# Mutating a nanobody against an Alveolata PDZ domain-containing protein

The binder, a nanobody, covered a surface of a PDZ domain-containing protein from Alveolata that comprised a strand, a nearby helix and neighboring loops. All structures and binding effects here were computed, not measured, and may be mistaken.

Target sequence: MGATGSCCSCEDDALPGSEDGRRPGRETRKRSPNEFTIVIDRRTGEGLGIDASPEKNGTLEIKNITPGGLVDRWNRSQPPDSREHVMPGHRVIEVNGRYSSAVQLIAACRENEELHITVIP

Starting nanobody: QLQLVESGGGLVQAGGSLRLSCTASGSSYAMGWFRQGPGKEREFVASIDVSDGKTYYVDSVKGRFTISRDNAKNTLYLQMNSLKSEDTAVYYCAAEVGEYSLSFSHWGKGTRVTVSS

Co-folded model of the target and the binder:
């Protein structure tokens, strides 16, 4: 178990492994001035009501929002002029602190808990 | 591609029981039942995760309805007990198919359940 020094403490990162490319963990999620976070109660087990597709950068592009699903209900609960409406074409970039990959994002979306979902237009 | 075929609907007296079935022609990540009553929007009833079998129910049916699935037959069931007139609806089988789909994107044609008082 030896070299437990913080292996992650940069020896692996000291080769910013990716002057040659971007990796989810290396790119560190950039915050955008346009991102917003919605709060969805998944504790009932109801579906979010979105269809998504993975992006190369580890995010999920929203392709469709199903009427009556939890995301649709979030939208309808917002004031008509809210800037926090979720729409097709928006991307999910973080859920409950997870943002490393589309696989982690989808897994977080399936958890039976309160979901804090960060979306970027 | 994925086809969902419901059966088992009918007329039943209040307090009675009915079992719905839904046969799927392919695989999915989750299956569920939805219903649409007269003059109402379609509502979630129950669902089951295919991978771990965990089940979920809307509050109004907890303790009365049981969702289950037979993996070998690729068939979803809804056992409905202690039926009430409020349960009168067309019941739809639905499935989440895509790996990155978080919605029930595939639907059956529905089976009608009428609960008479």

Numbering is sequential along each chain, not by an antibody scheme. Initially, binder residues Y100 to S103 ran along target strand residues G49 to A52 and reached the helix bearing target I106, C109 and R110. Binder F44 and Y56 met the loops.

1. The first candidate carried Y100I. Binder Y100 had paired its backbone with target A52 and rested against target P54, L60, A102 and I106. According to the model, the mutation likely diminished binding greatly. No reliable pose emerged, though a short, branched side chain may have been unable to cover the same patch as the ring.

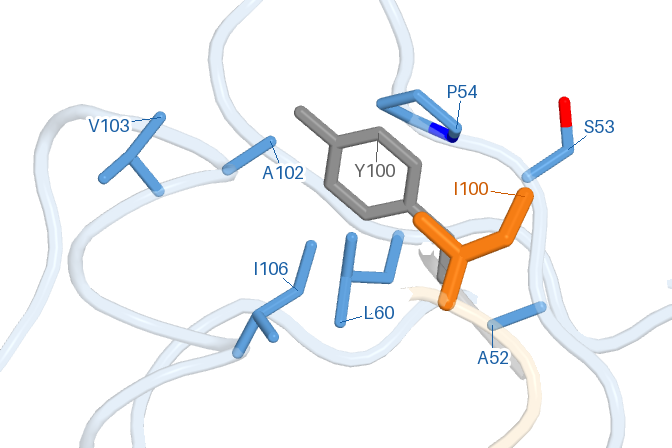
Y100I near target A52, P54, L60 and I106, with the old side chain gray, the new one orange and target residues blue. Only one of the repeated predictions is pictured each time, with dashes for its possible hydrogen bonds; only those that persist from model to model count as bonds in the text.

2. D49Y replaced a binder aspartate that had no consistent target contact. It was predicted to leave the binder about as potent as the starting design, and was not kept. The tyrosine hydrogen-bonded to target R42 and leaned on target R110, contacts that brought no evident benefit.

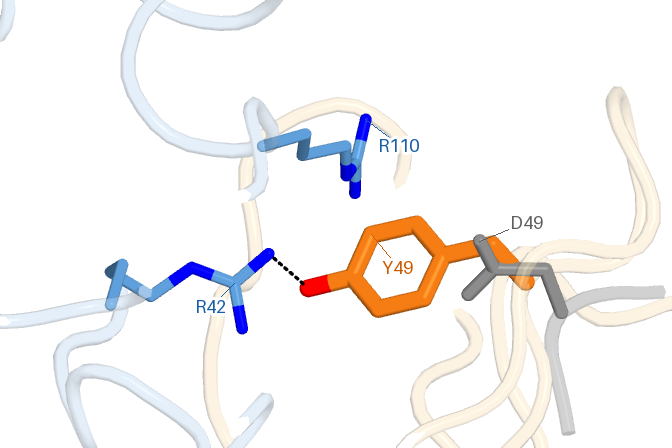
D49Y with target R42 and R110.

3. Y100H put histidine in place of the tyrosine lying against target P54, L60, A102 and I106. Modeling suggested looser binding than for the starting design. The binder could not be placed with confidence; the smaller, more polar ring perhaps suited this hydrophobic patch poorly.

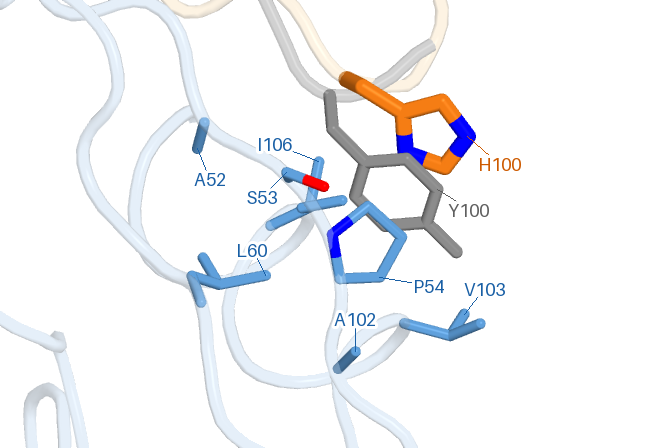
Y100H beside target P54, L60, A102 and I106.

4. L102I altered a leucine nestled among target L48, I50, I106, C109 and R110. The predicted interface was about as good as the starting one, and leucine stayed. Isoleucine added a backbone hydrogen bond with target L48 but stopped packing against target I50, which also lost its backbone bond with binder S103. Gains and losses may have canceled.

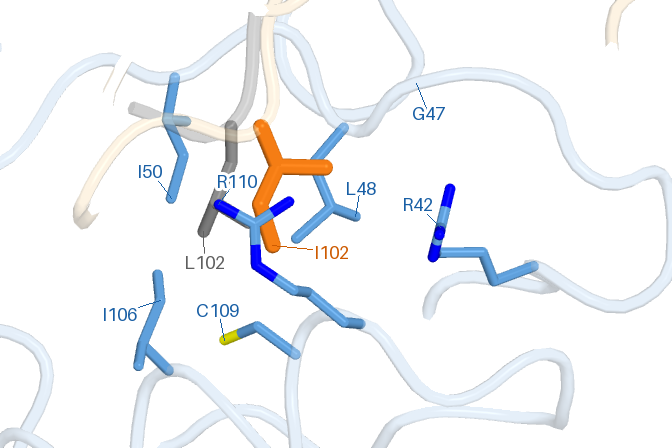
L102I among target L48, I50, I106, C109 and R110.

5. S105N changed a serine that only grazed target D51. The model indicated improved binding, and this candidate became the best design so far. Asparagine also just grazed target D51, while binder S103 lost its backbone bond with target I50, so the contacts did not explain the gain.

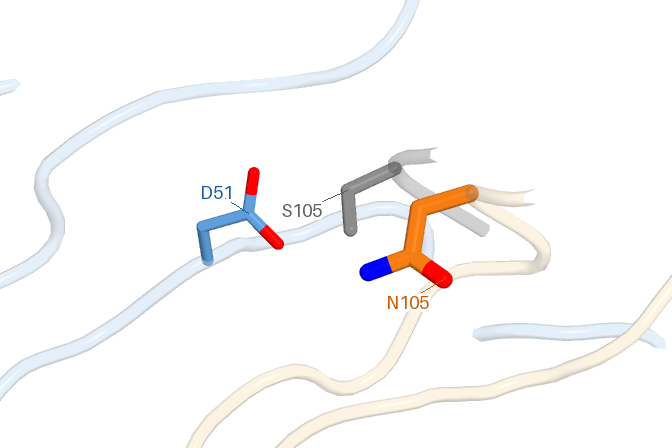
S105N with target D51.

6. Y100K, made with S105N in place, substituted lysine for the ring covering target P54, L60, A102 and I106. Predicted affinity was far lower than for the best design so far. There was no trustworthy pose, but a flexible, charged side chain plausibly made a poor partner for nonpolar residues.

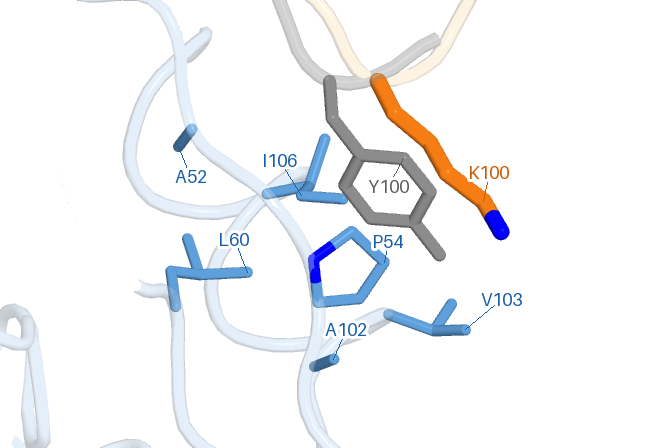
Y100K near target P54, L60, A102 and I106.

7. E99Q removed the charge from a glutamate whose backbone hydrogen-bonded to target R110. By the model's account, it likely had little effect on binding, and it was not adopted. The bond persisted, presumably because it did not depend on the side chain.

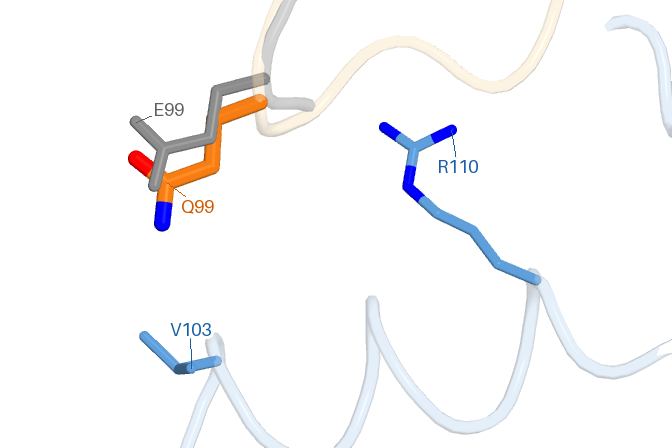
E99Q with target V103 and R110.

8. S103L enlarged a serine that touched target G49 and hydrogen-bonded to target D51. It was predicted to render the binder far less potent. No dependable pose was found. Leucine lacks the hydroxyl, and its bulk may have crowded the target strand.

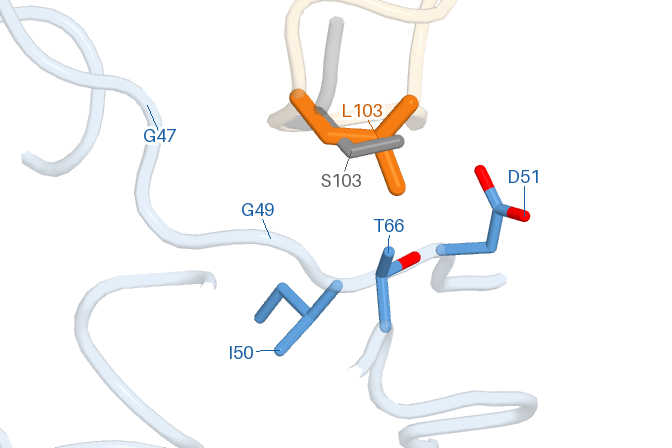
S103L alongside target G49, I50, D51 and T66.

9. L102F introduced a ring where leucine had sat among target L48, I50, I106, C109 and R110. The modeled complex suggested tighter binding, and L102F joined S105N in the best design so far. Phenylalanine preserved those contacts and the backbone bonds, and reached target L60, which binder Y100 gave up. It probably filled the hydrophobic pocket more completely than leucine or isoleucine.

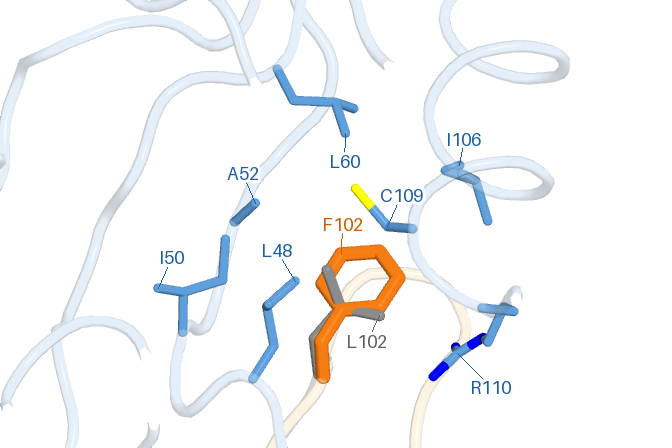
L102F among target L48, I50, L60, I106 and C109.

10. Y56N shortened a tyrosine that lay across target T44, G45 and N112 and hydrogen-bonded to the last. The computed interface was far worse than that of the best design so far. Asparagine retained only the contacts with target N112, including the hydrogen bond, and binder F104 left target G47. The ring's broad coverage seemed to matter more than that bond.

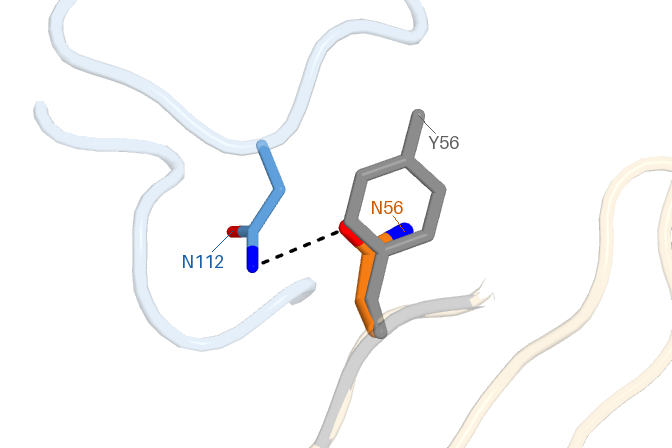
Y56N near target N112, with the old binder laid onto the new pose.

11. F104S removed a ring resting on target G47. The model reported severely impaired binding. Serine scarcely reached that glycine, and the pose shifted: binder F34 met target T44, G45 and N112, while binder F44, S47 and Y56 each lost a contact. Glycine leaves its backbone exposed, and a ring lying there may have steadied the whole nanobody.

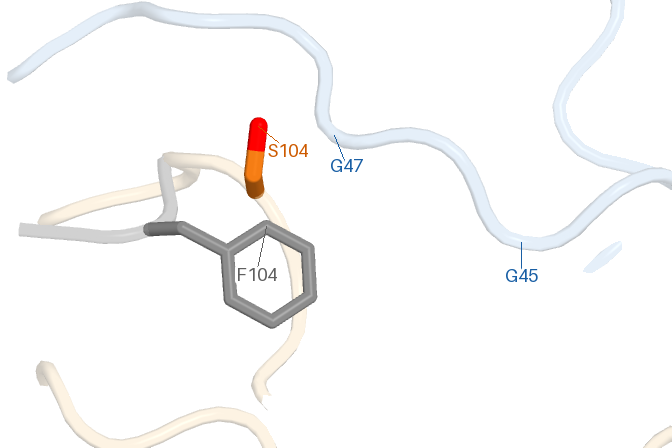
F104S with target G45 and G47.

12. Y100E placed an acid where tyrosine now contacted target P54 and I106. The variant's expected affinity was lower. Glutamate kept the backbone bond with target A52, touched target P54 and hydrogen-bonded to target S53, but lost target I106; binder F102 also lost target L60. The new polar bond apparently could not make up for the missing packing.

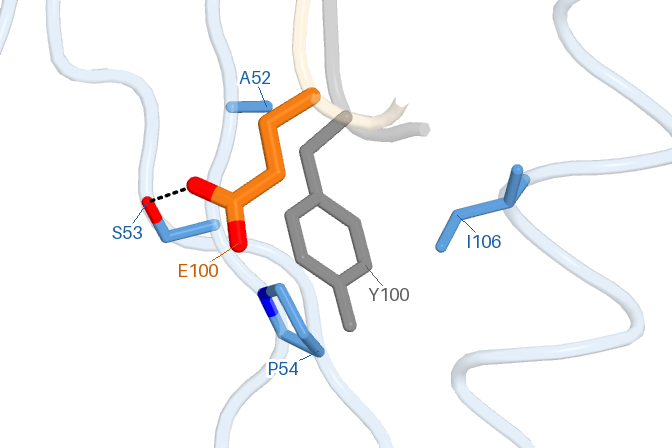
Y100E beside target A52, S53, P54 and I106.

13. Y100N swapped the same ring, against target P54 and I106, for a small amide. From what the model said, binding likely fell sharply. Only the backbone bond with target A52 survived at this position. Binder F102 lost target L60 and binder S103 lost its bond to target D51, suggesting that the tyrosine also helped seat its neighbors.

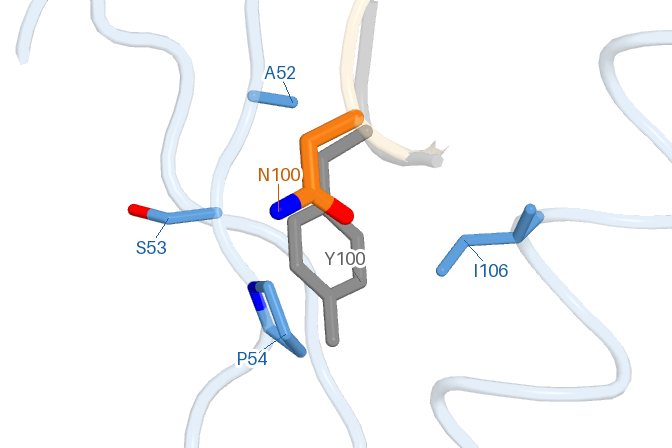
Y100N beside target A52, S53, P54 and I106.

14. D49Y was made in the design carrying S105N and L102F, where the aspartate lightly brushed target N112. It rendered the binder far more potent in the prediction, and was carried forward. The tyrosine packed against target R42, G45 and N112 and hydrogen-bonded to target R42 and the backbone of target G45, although binder Y56 lost its bond to target N112. As the same mutation had been neutral in candidate 2, the intervening changes may have let the ring settle differently.

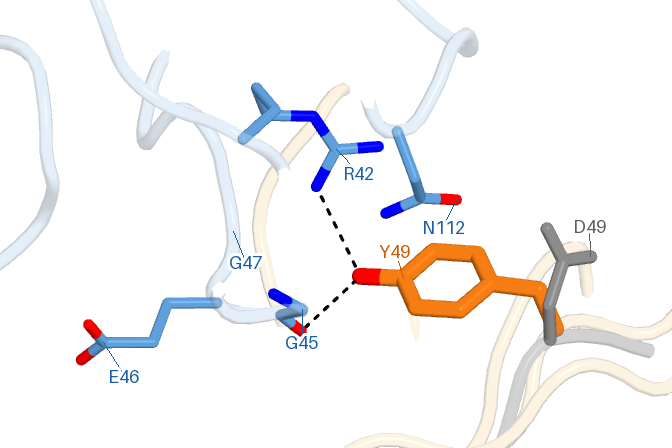
D49Y with target R42, G45 and N112.

15. Y49N exchanged that tyrosine, set against target R42, G45 and N112, for asparagine. The modeled complex pointed to much looser binding than for the best design so far. Asparagine made only a hydrogen bond to target N112, and binder Y56 lost contact with target R43. Like aspartate, it was probably too short to span the site.

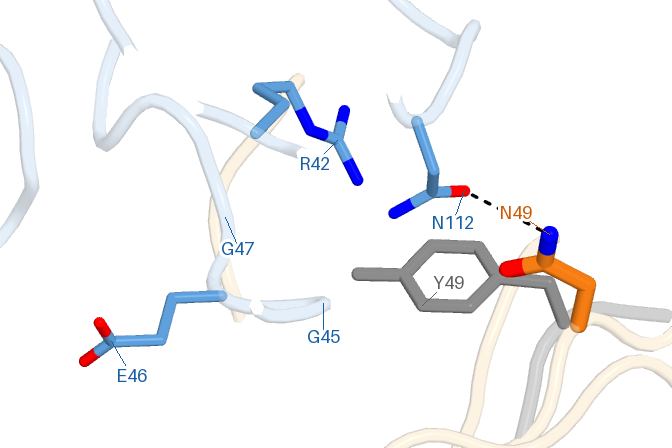
Y49N with target R42, G45 and N112.

16. Y56D put aspartate in place of the ring spread over target R43, T44, G45 and N112. The interface was predicted to be far worse, with no convincing pose. Together with Y56N, this suggested that a small polar residue could not stand in for the ring.

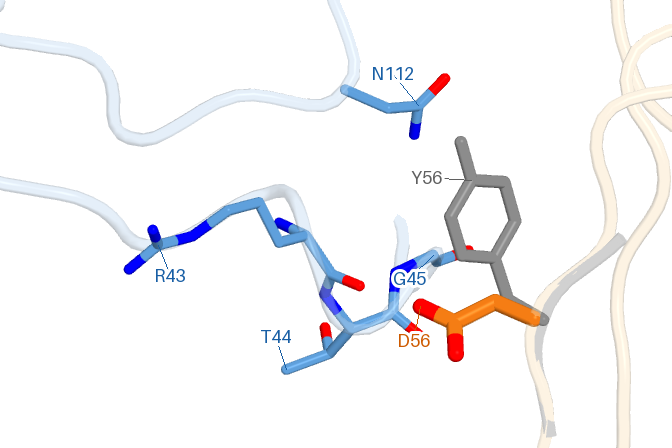
Y56D near target R43, T44, G45 and N112, with the variant laid onto the earlier design's pose.

17. N105T changed the asparagine that made glancing contact with target D51. The model indicated greatly impaired binding. Threonine had no lasting target contact, and binder Y49 moved from target G45 and N112 to target R110, much as in candidate 2, which had serine at 105. Binder N105 may therefore have helped position Y49 indirectly, though the contacts did not show how.

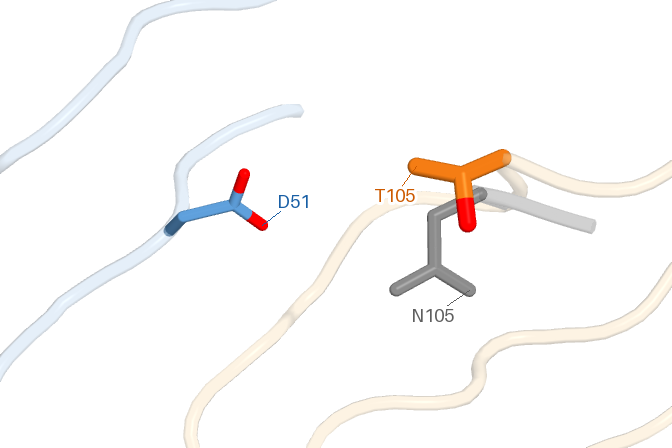
N105T with target D51.

The best design overall was candidate 14, carrying D49Y, L102F and S105N. It was predicted to bind far better than the start, with a confidently modeled interface.

Final nanobody: QLQLVESGGGLVQAGGSLRLSCTASGSSYAMGWFRQGPGKEREFVASIYVSDGKTYYVDSVKGRFTISRDNAKNTLYLQMNSLKSEDTAVYYCAAEVGEYSFSFNHWGKGTRVTVSS

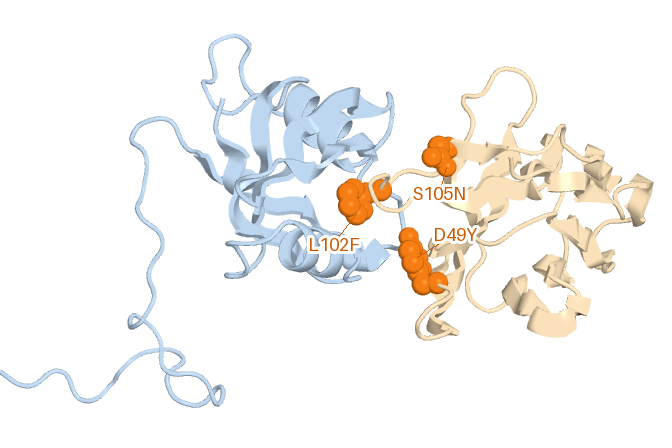
The final complex, with the target pale blue, the binder pale orange and side chains that differ from the start as orange spheres.

The predictions favored a binder that paired its backbone with the target strand and covered the adjacent surface with aromatic rings. Binder F102 suited the hydrophobic pocket, and binder Y100, over target P54 and I106, outperformed every replacement tried. Binder Y49, Y56 and F104 covered target residues from R42 to G47, with both tyrosines also reaching target N112.

Among polar residues, the predictions favored a small serine at binder position 103, bonded to target D51, and asparagine at 105, while position 99 accepted glutamate or glutamine. They argued against adding bulk at 103, trading the interface rings for smaller or charged side chains, and giving up broad packing for a single hydrogen bond.